Q: The target is a PDZ domain-containing protein from Rhabditida: MFLIQDGPIISVELERGVRGFGFSIRGGQEFGAMPLFVLRIAEDGPAAIDGRLRVGDQLISINGRDTKGLTHEEAIQLIKQHPTVRLTVRRHKLP

The starting binder is a nanobody: DVQLQASGGGSVQAGGSLRLSCVASQNLFDFNAMGWYRQVPGSQRERVALILRRGIRYAGSVEGRFTISRDNAKNSIYLQMNNLKPEDSAVYYCRAVDDSIYWGQGTQVTVSS

The predicted pose of the binder on its target:
Amino acid sequence: MFLIQDGPIISVELERGVRGFGFSIRGGQEFGAMPLFVLRIAEDGPAAIDGRLRVGDQLISINGRDTKGLTHEEAIQLIKQHPTVRLTVRRHKLP
Amino acid sequence: DVQLQASGGGSVQAGGSLRLSCVASQNLFDFNAMGWYRQVPGSQRERVALILRRGIRYAGSVEGRFTISRDNAKNSIYLQMNNLKPEDSAVYYCRAVDDSIYWGQGTQVTVSS
């Protein structure tokens, strides 16, 4: 059985660029309730320039909204809702 | 705790050169991003030159004139500024990022026409 250690909570605020915020997500309620994770960070996009976000970070909140129970599509709509996005993520540590 | 110490600012005539230095208190490999920003009074800090995981990026206004570099053995990044213009006058800040954002103290660059 694999046990995931808790890791730090990291707060990130991004401004939308020409092609969005520069990251993609995986997971959501409709995928077996998989937690939402950062899948990719686009080269030269706002997330990469900011530098705090990493692939594999678990999205805990989007604009103050808890991600528990969100579908993938709902999470995307929350992210795109405003010209800025405020994220909190958990950076898991593996034993 | 991460500390960044920037230096190398000064006054030069238009067309001149300056080299900024920034020494980090820890190994540069620990950072996801590093670089230089600048600020004119009354404005937000603007990106000048960045070292990102995927490469180096410059603001369009400085491309071809400025060169960012790093020396991992000295835990330092540098900004070579050539062909300086009055509009390059600003306070220059070095920045490094891991889980948090760290800023150095500003160093003033003044370019007279």

A: All structures and binding changes here are computed predictions, not measurements.

Q: Numbering each chain sequentially, the first mutation is R53K, in the binder's CDR2. The arginine sits close to the target's R54. What happens?

A: The modelled interaction gets stronger, and this variant becomes the incumbent, the design that further mutations build on. K53 makes no lasting contact with the target. Lysine is still positive, so any relief from repulsion probably comes from where its charge sits.

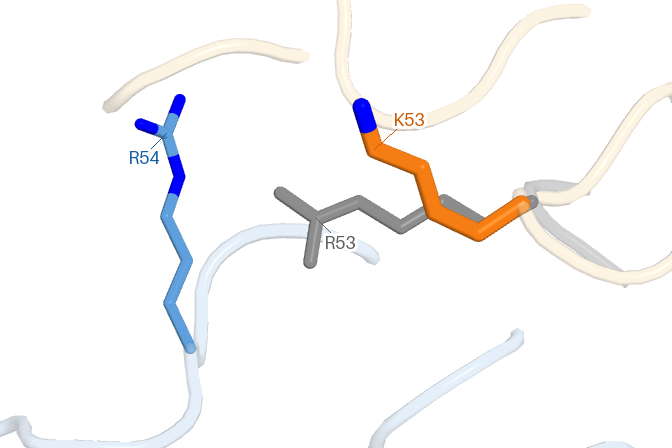
R53K near target R54, with the old side chain gray, the new one orange and the target blue. The close-ups each come from a single predicted structure, whose polar contacts are dashed; the text goes by what most predictions agree on, which may be fewer bonds.

Q: What about R95I/S100I in CDR3? R95 hydrogen-bonds to the backbone of target I49 and D50, while S100 grazes target R52.

A: The modelled interaction gets far weaker, and the nanobody has no reliable placement. Isoleucine's side chain cannot donate hydrogen bonds, which makes position 95 a suspect, though this pair cannot separate the two mutations.

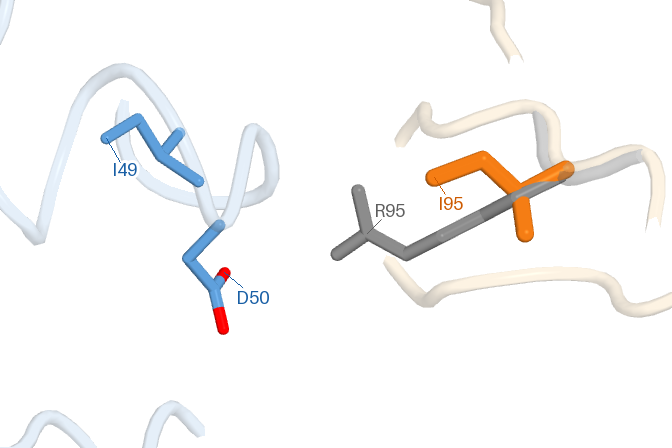
R95I overlaid on the incumbent's pose, with target I49 and D50.

Q: Next is R57H/D99E. In CDR2, R57 rests against target D44 and forms a salt bridge with it. In CDR3, D99 lies against target I10 and pairs with target R54 and R91.

A: This gives a much weaker modelled interaction, with no dependable pose. Histidine is shorter than arginine and mostly neutral, while glutamate moves the acid farther out. Either could upset the charge pairing.

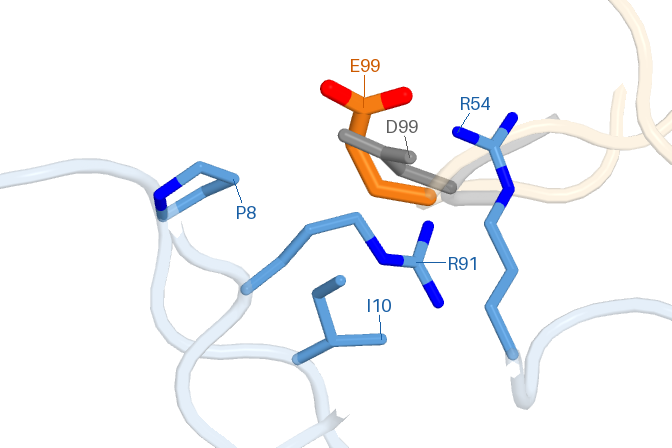
D99E with target P8, I10, R54 and R91.

Q: R95N/I101D changes the arginine that bonds to the target backbone, along with a CDR3 isoleucine that leans on target R52. How does it fare?

A: The modelled interaction weakens sharply, leaving the new contacts uncertain. Aspartate might seem a natural partner for R52, but it gives up nonpolar surface, and asparagine lacks arginine's reach. Either may contribute.

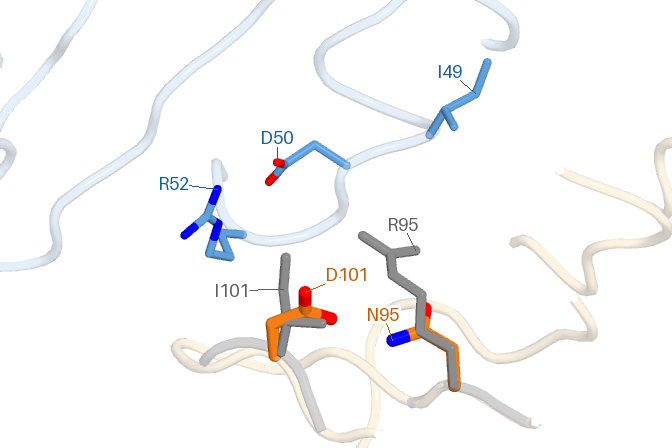
R95N/I101D overlaid on the incumbent's pose, with target I49, D50 and R52.

Q: And V97I? This CDR3 valine sits against target G51 and R52.

A: The modelled interaction becomes far weaker, and no convincing arrangement emerges. Isoleucine adds only one carbon, which suggests there is very little spare room against this target loop.

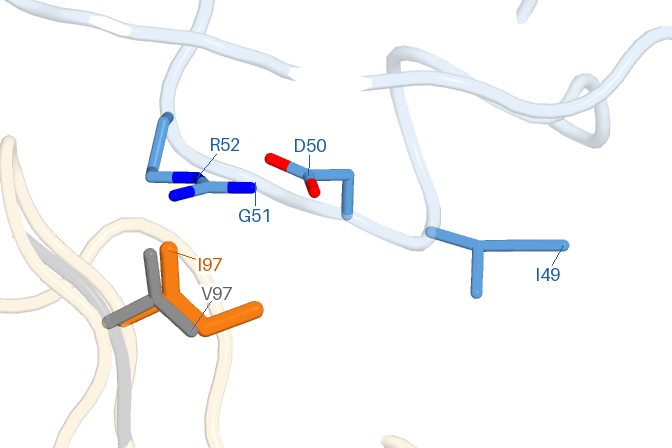
V97I overlaid on the incumbent's pose, with target I49, D50, G51 and R52.

Q: D98, also in CDR3, brushes target G51, R52, R54 and R91. What does D98G do?

A: It makes the modelled interaction much weaker, with no settled pose. Such light contacts hardly explain the loss. Glycine may make the loop too flexible to hold its neighbours in place.

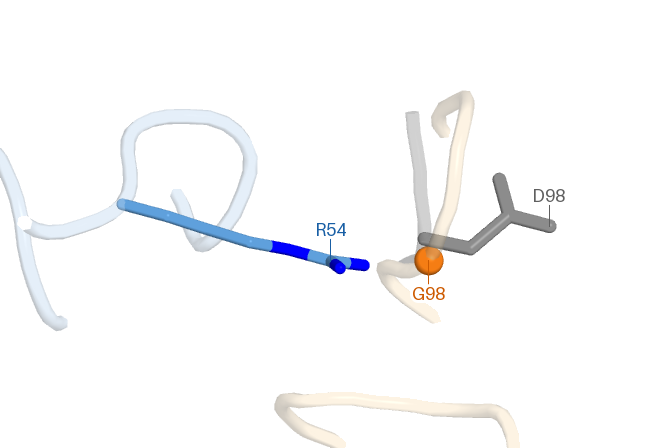
D98G overlaid on the incumbent's pose, with target R54.

Q: R95Y puts an aromatic ring where arginine reaches the backbone of target I49 and D50. What is the result?

A: A far weaker modelled interaction, without a trustworthy placement. Tyrosine can donate a hydrogen bond, but its rigid ring and single hydroxyl probably cannot reproduce arginine's flexible reach and multiple donors.

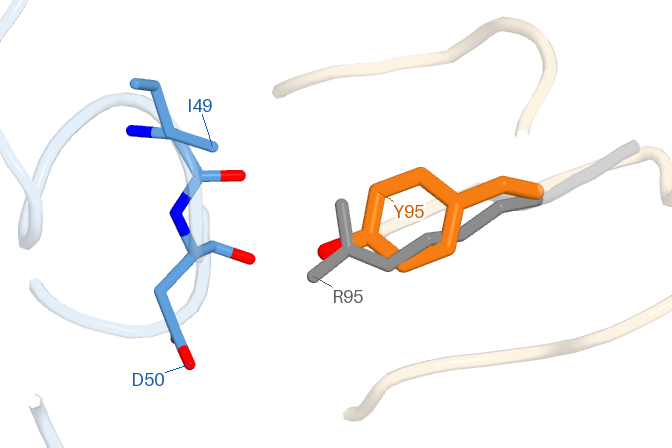
R95Y overlaid on the incumbent's pose, with target I49 and D50.

Q: What about R95N alone, offering an amide to that same stretch of target backbone?

A: The modelled interaction again gets far weaker, and the pose is uncertain. This mutation is therefore damaging even without I101D. A polar side chain is apparently not enough if it is too short to span the gap.

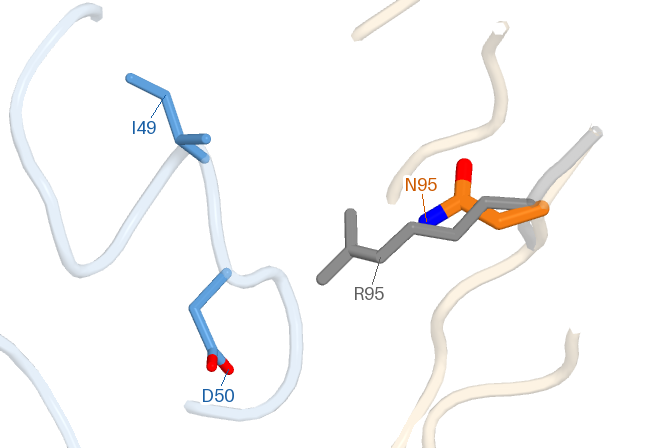
R95N overlaid on the incumbent's pose, with target I49 and D50.

Q: Next comes F29D/D98T. F29 in CDR1 has no consistent target contact, and D98 lightly touches target G51 and the nearby arginines.

A: Together they greatly weaken the modelled interaction, and no clear pose remains. Losing phenylalanine might disturb the nanobody's own packing, or branched threonine might reshape CDR3. The contacts do not settle which matters.

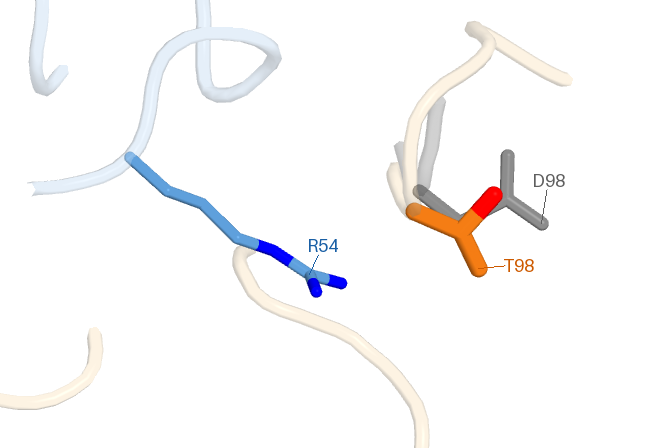
D98T with target R54.

Q: How does I101T do, at the position that leans on target R52?

A: The modelled interaction is much weaker, with no reliable contacts to inspect. Threonine keeps the branching but is smaller and more polar. Arginine has a hydrocarbon stem as well as a charged tip, so R52 may favor a nonpolar neighbour here.

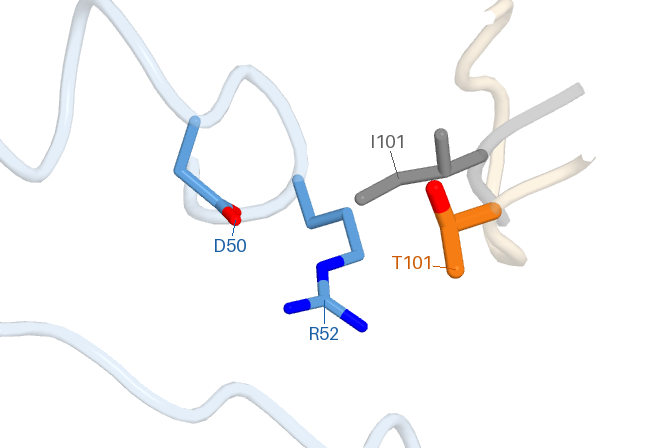
I101T with target D50 and R52.

Q: R57N/V97A alters both the salt bridge to target D44 and the valine against target G51 and R52. What follows?

A: The modelled interaction gets stronger, and both mutations join R53K in the incumbent. N57 hydrogen-bonds to D44, and A97 still nestles against G51. Alanine may fit the tight space more easily, consistent with V97I, but neither mutation can be credited alone.

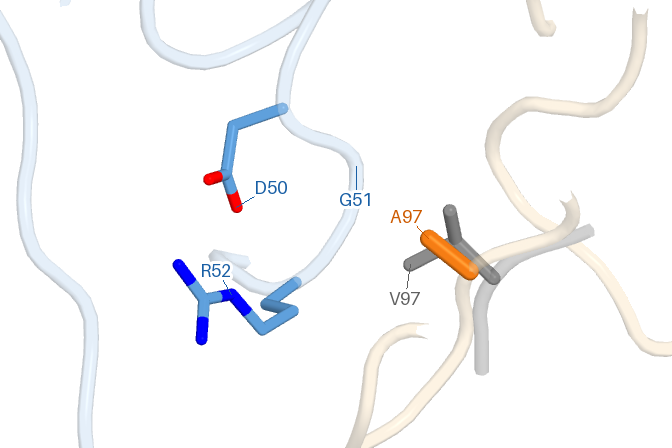
V97A with target D50, G51 and R52.

Q: The binder's own R54, in CDR2, now lies along target E43 and forms a salt bridge with it. What about R54I?

A: The modelled interaction gets weaker, so arginine stays. I54 still touches E43 but cannot pair with its charge, suggesting that the salt bridge adds something beyond simple contact.

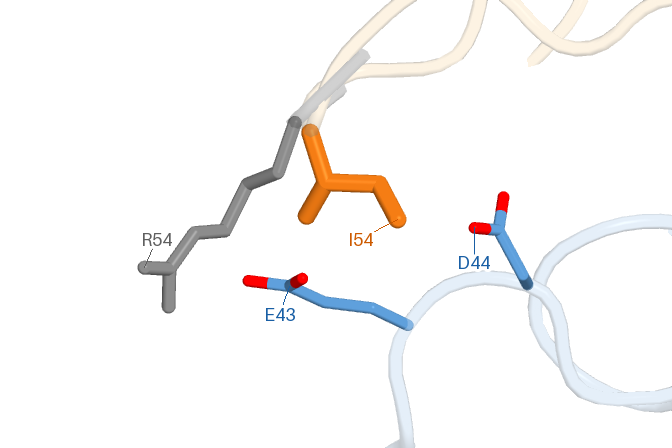
Binder R54I with target E43 and D44.

Q: S100T adds a methyl group to the CDR3 serine that grazes target R52. Does it matter?

A: The modelled interaction is essentially unchanged, and the incumbent keeps serine. T100 touches R52 just as lightly, so the methyl seems to find little to engage.

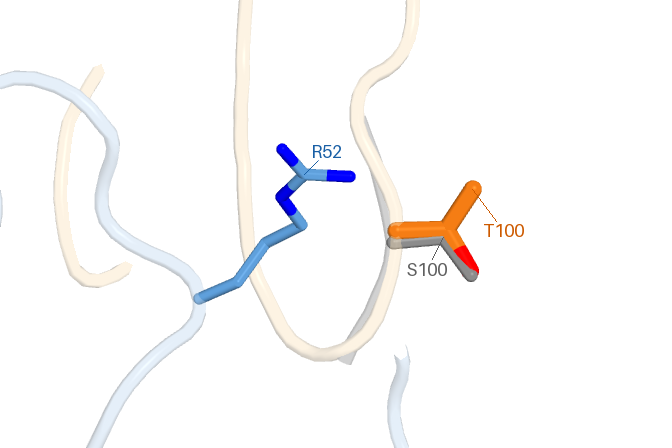
S100T with target R52.

Q: And D98S, replacing the aspartate that skims target G51, R52, R54 and R91?

A: This strengthens the modelled interaction and is carried forward. S98 keeps the same faint contacts, while binder D99 loses its salt bridge to target R54, so the contacts do not explain the gain. A small, unbranched side chain may suit the loop without loosening it as glycine could, though D98G belongs to an earlier background.

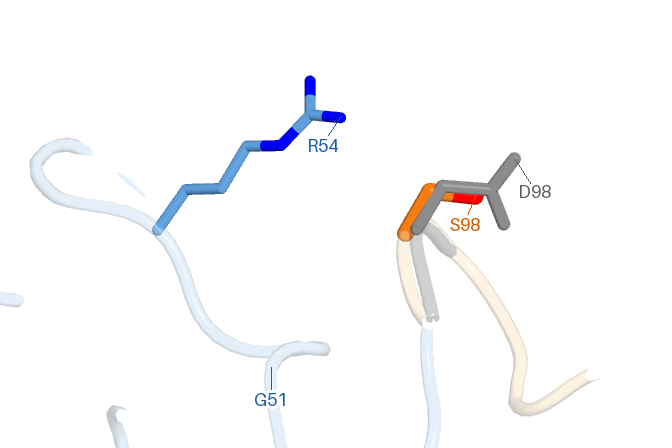
D98S with target G51 and R54.

Q: K53R restores the original CDR2 arginine, where lysine has no steady partner on the target. What happens now?

A: The modelled interaction stays about level, and K53 is retained. R53 again sits near the positive target R54. That proximity seems to cost little here, so the earlier benefit of lysine apparently depends on the rest of the design.

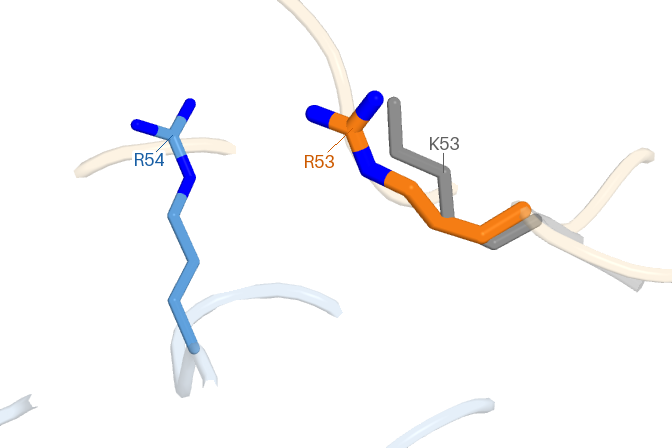
K53R with target R54.

Q: With S98 now in place, how does S100T fare? S100 still only brushes target R52.

A: Once more there is no real change in the modelled interaction, and serine stays. Threonine makes the same glancing contact, as might be expected at the edge of an interface.

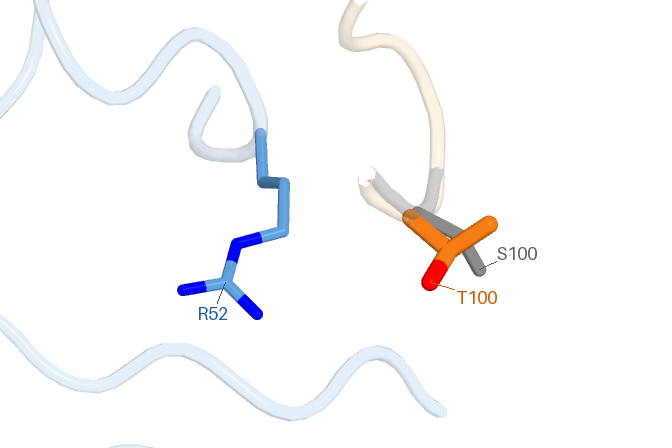
S100T beside target R52.

Q: A33 in CDR1 lightly touches target A48, I49, D50 and G51. What does A33H do?

A: The modelled interaction gets far weaker, and the nanobody has no credible pose. Alanine's light contacts may reflect a narrow gap where the target helix ends, too small for a histidine ring.

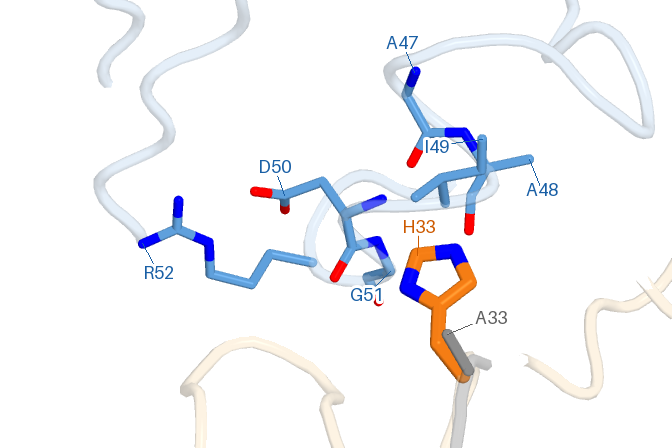
A33H overlaid on the incumbent's pose, with target A47, A48, I49, D50, G51 and R52.

Q: Its neighbour N32 presses against target G51 and hydrogen-bonds to its backbone. What about N32G?

A: The modelled interaction gets stronger, making this variant the incumbent. G32 only grazes target A48 and G51, the hydrogen bond is gone, and binder R95 no longer packs against target D50. Those losses do not account for the improvement. Glycine might relieve crowding or allow a more comfortable backbone shape.

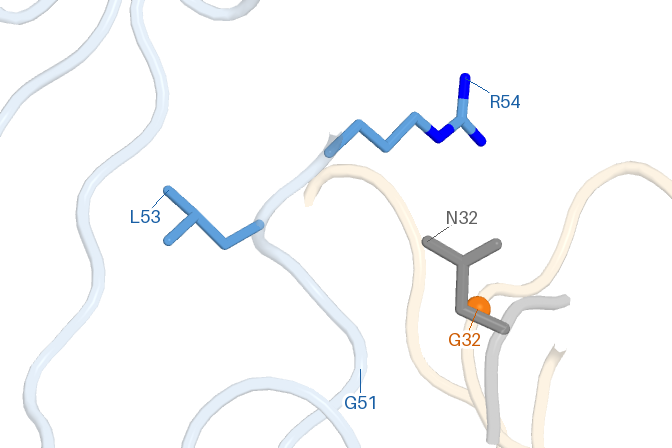
N32G with target G51, L53 and R54.

Q: L52N/R54M changes two CDR2 residues. L52 covers target A48 and I49, and binder R54 contacts target E43 through packing and a salt bridge. How does it compare?

A: The modelled interaction is far weaker, so the incumbent stands. N52 hydrogen-bonds to the backbone of A48, and M54 lies against target A42 and E43. These contacts probably fail to replace the hydrophobic packing and charge pair, though each mutation's share is unknown.

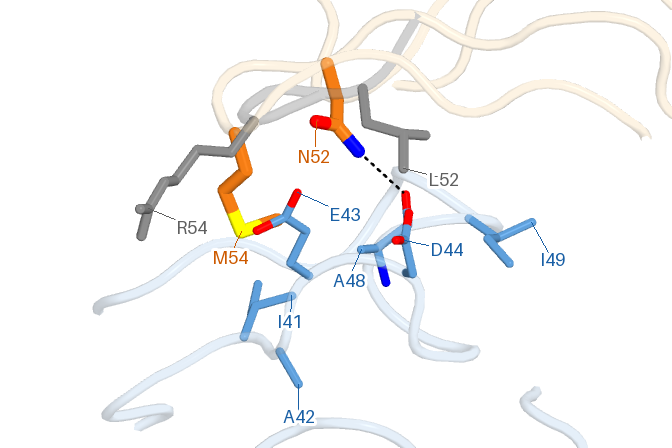
L52N/R54M with target I41, A42, E43, D44, A48 and I49.

Q: Which design is best overall?

A: The one carrying N32G/R53K/R57N/V97A/D98S. Its modelled interaction is far stronger than the starting design's, and its interface is predicted with confidence: DVQLQASGGGSVQAGGSLRLSCVASQNLFDFGAMGWYRQVPGSQRERVALILKRGINYAGSVEGRFTISRDNAKNSIYLQMNNLKPEDSAVYYCRAASDSIYWGQGTQVTVSS

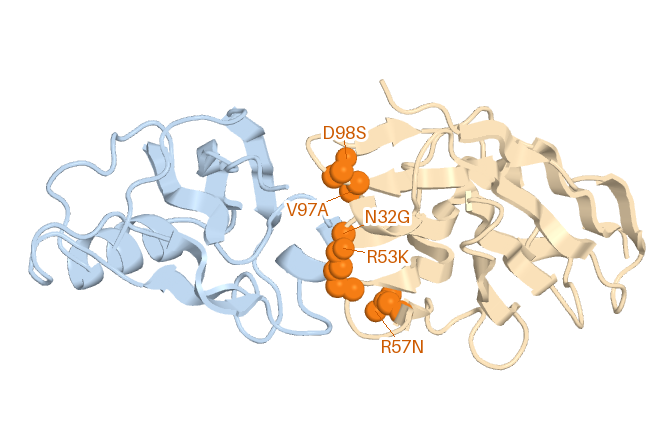
The final complex, with the target pale blue, the binder pale orange and side chains that differ from the start as orange spheres.

Q: What does this target want from a binder?

A: The predictions favor a close fit around the target's A48 to D50 helix segment and the loop after it. Binder L50, L52 and framework R47 gather on target I49, with L52 also covering A48. Position 95 favors arginine, a long hydrogen-bond donor that reaches the backbone of target D50. Nonpolar I101 rests on target R52, and D99 on target I10.

At the target's acidic loop, the predictions favor a positive binder residue at 54 for E43, while neutral N57 serves as a hydrogen-bond partner for D44. The backbone of binder D30 adds a hydrogen bond to target R54. Near target G51, small binder residues are preferred: G32, A33, A97 and S98.

The predictions argue against extra bulk at binder positions 33 and 97, replacing R95, removing the charge at 54, a polar residue at 101 and glycine at 98. Making 52 polar is also suspect, although that evidence comes only from a paired change.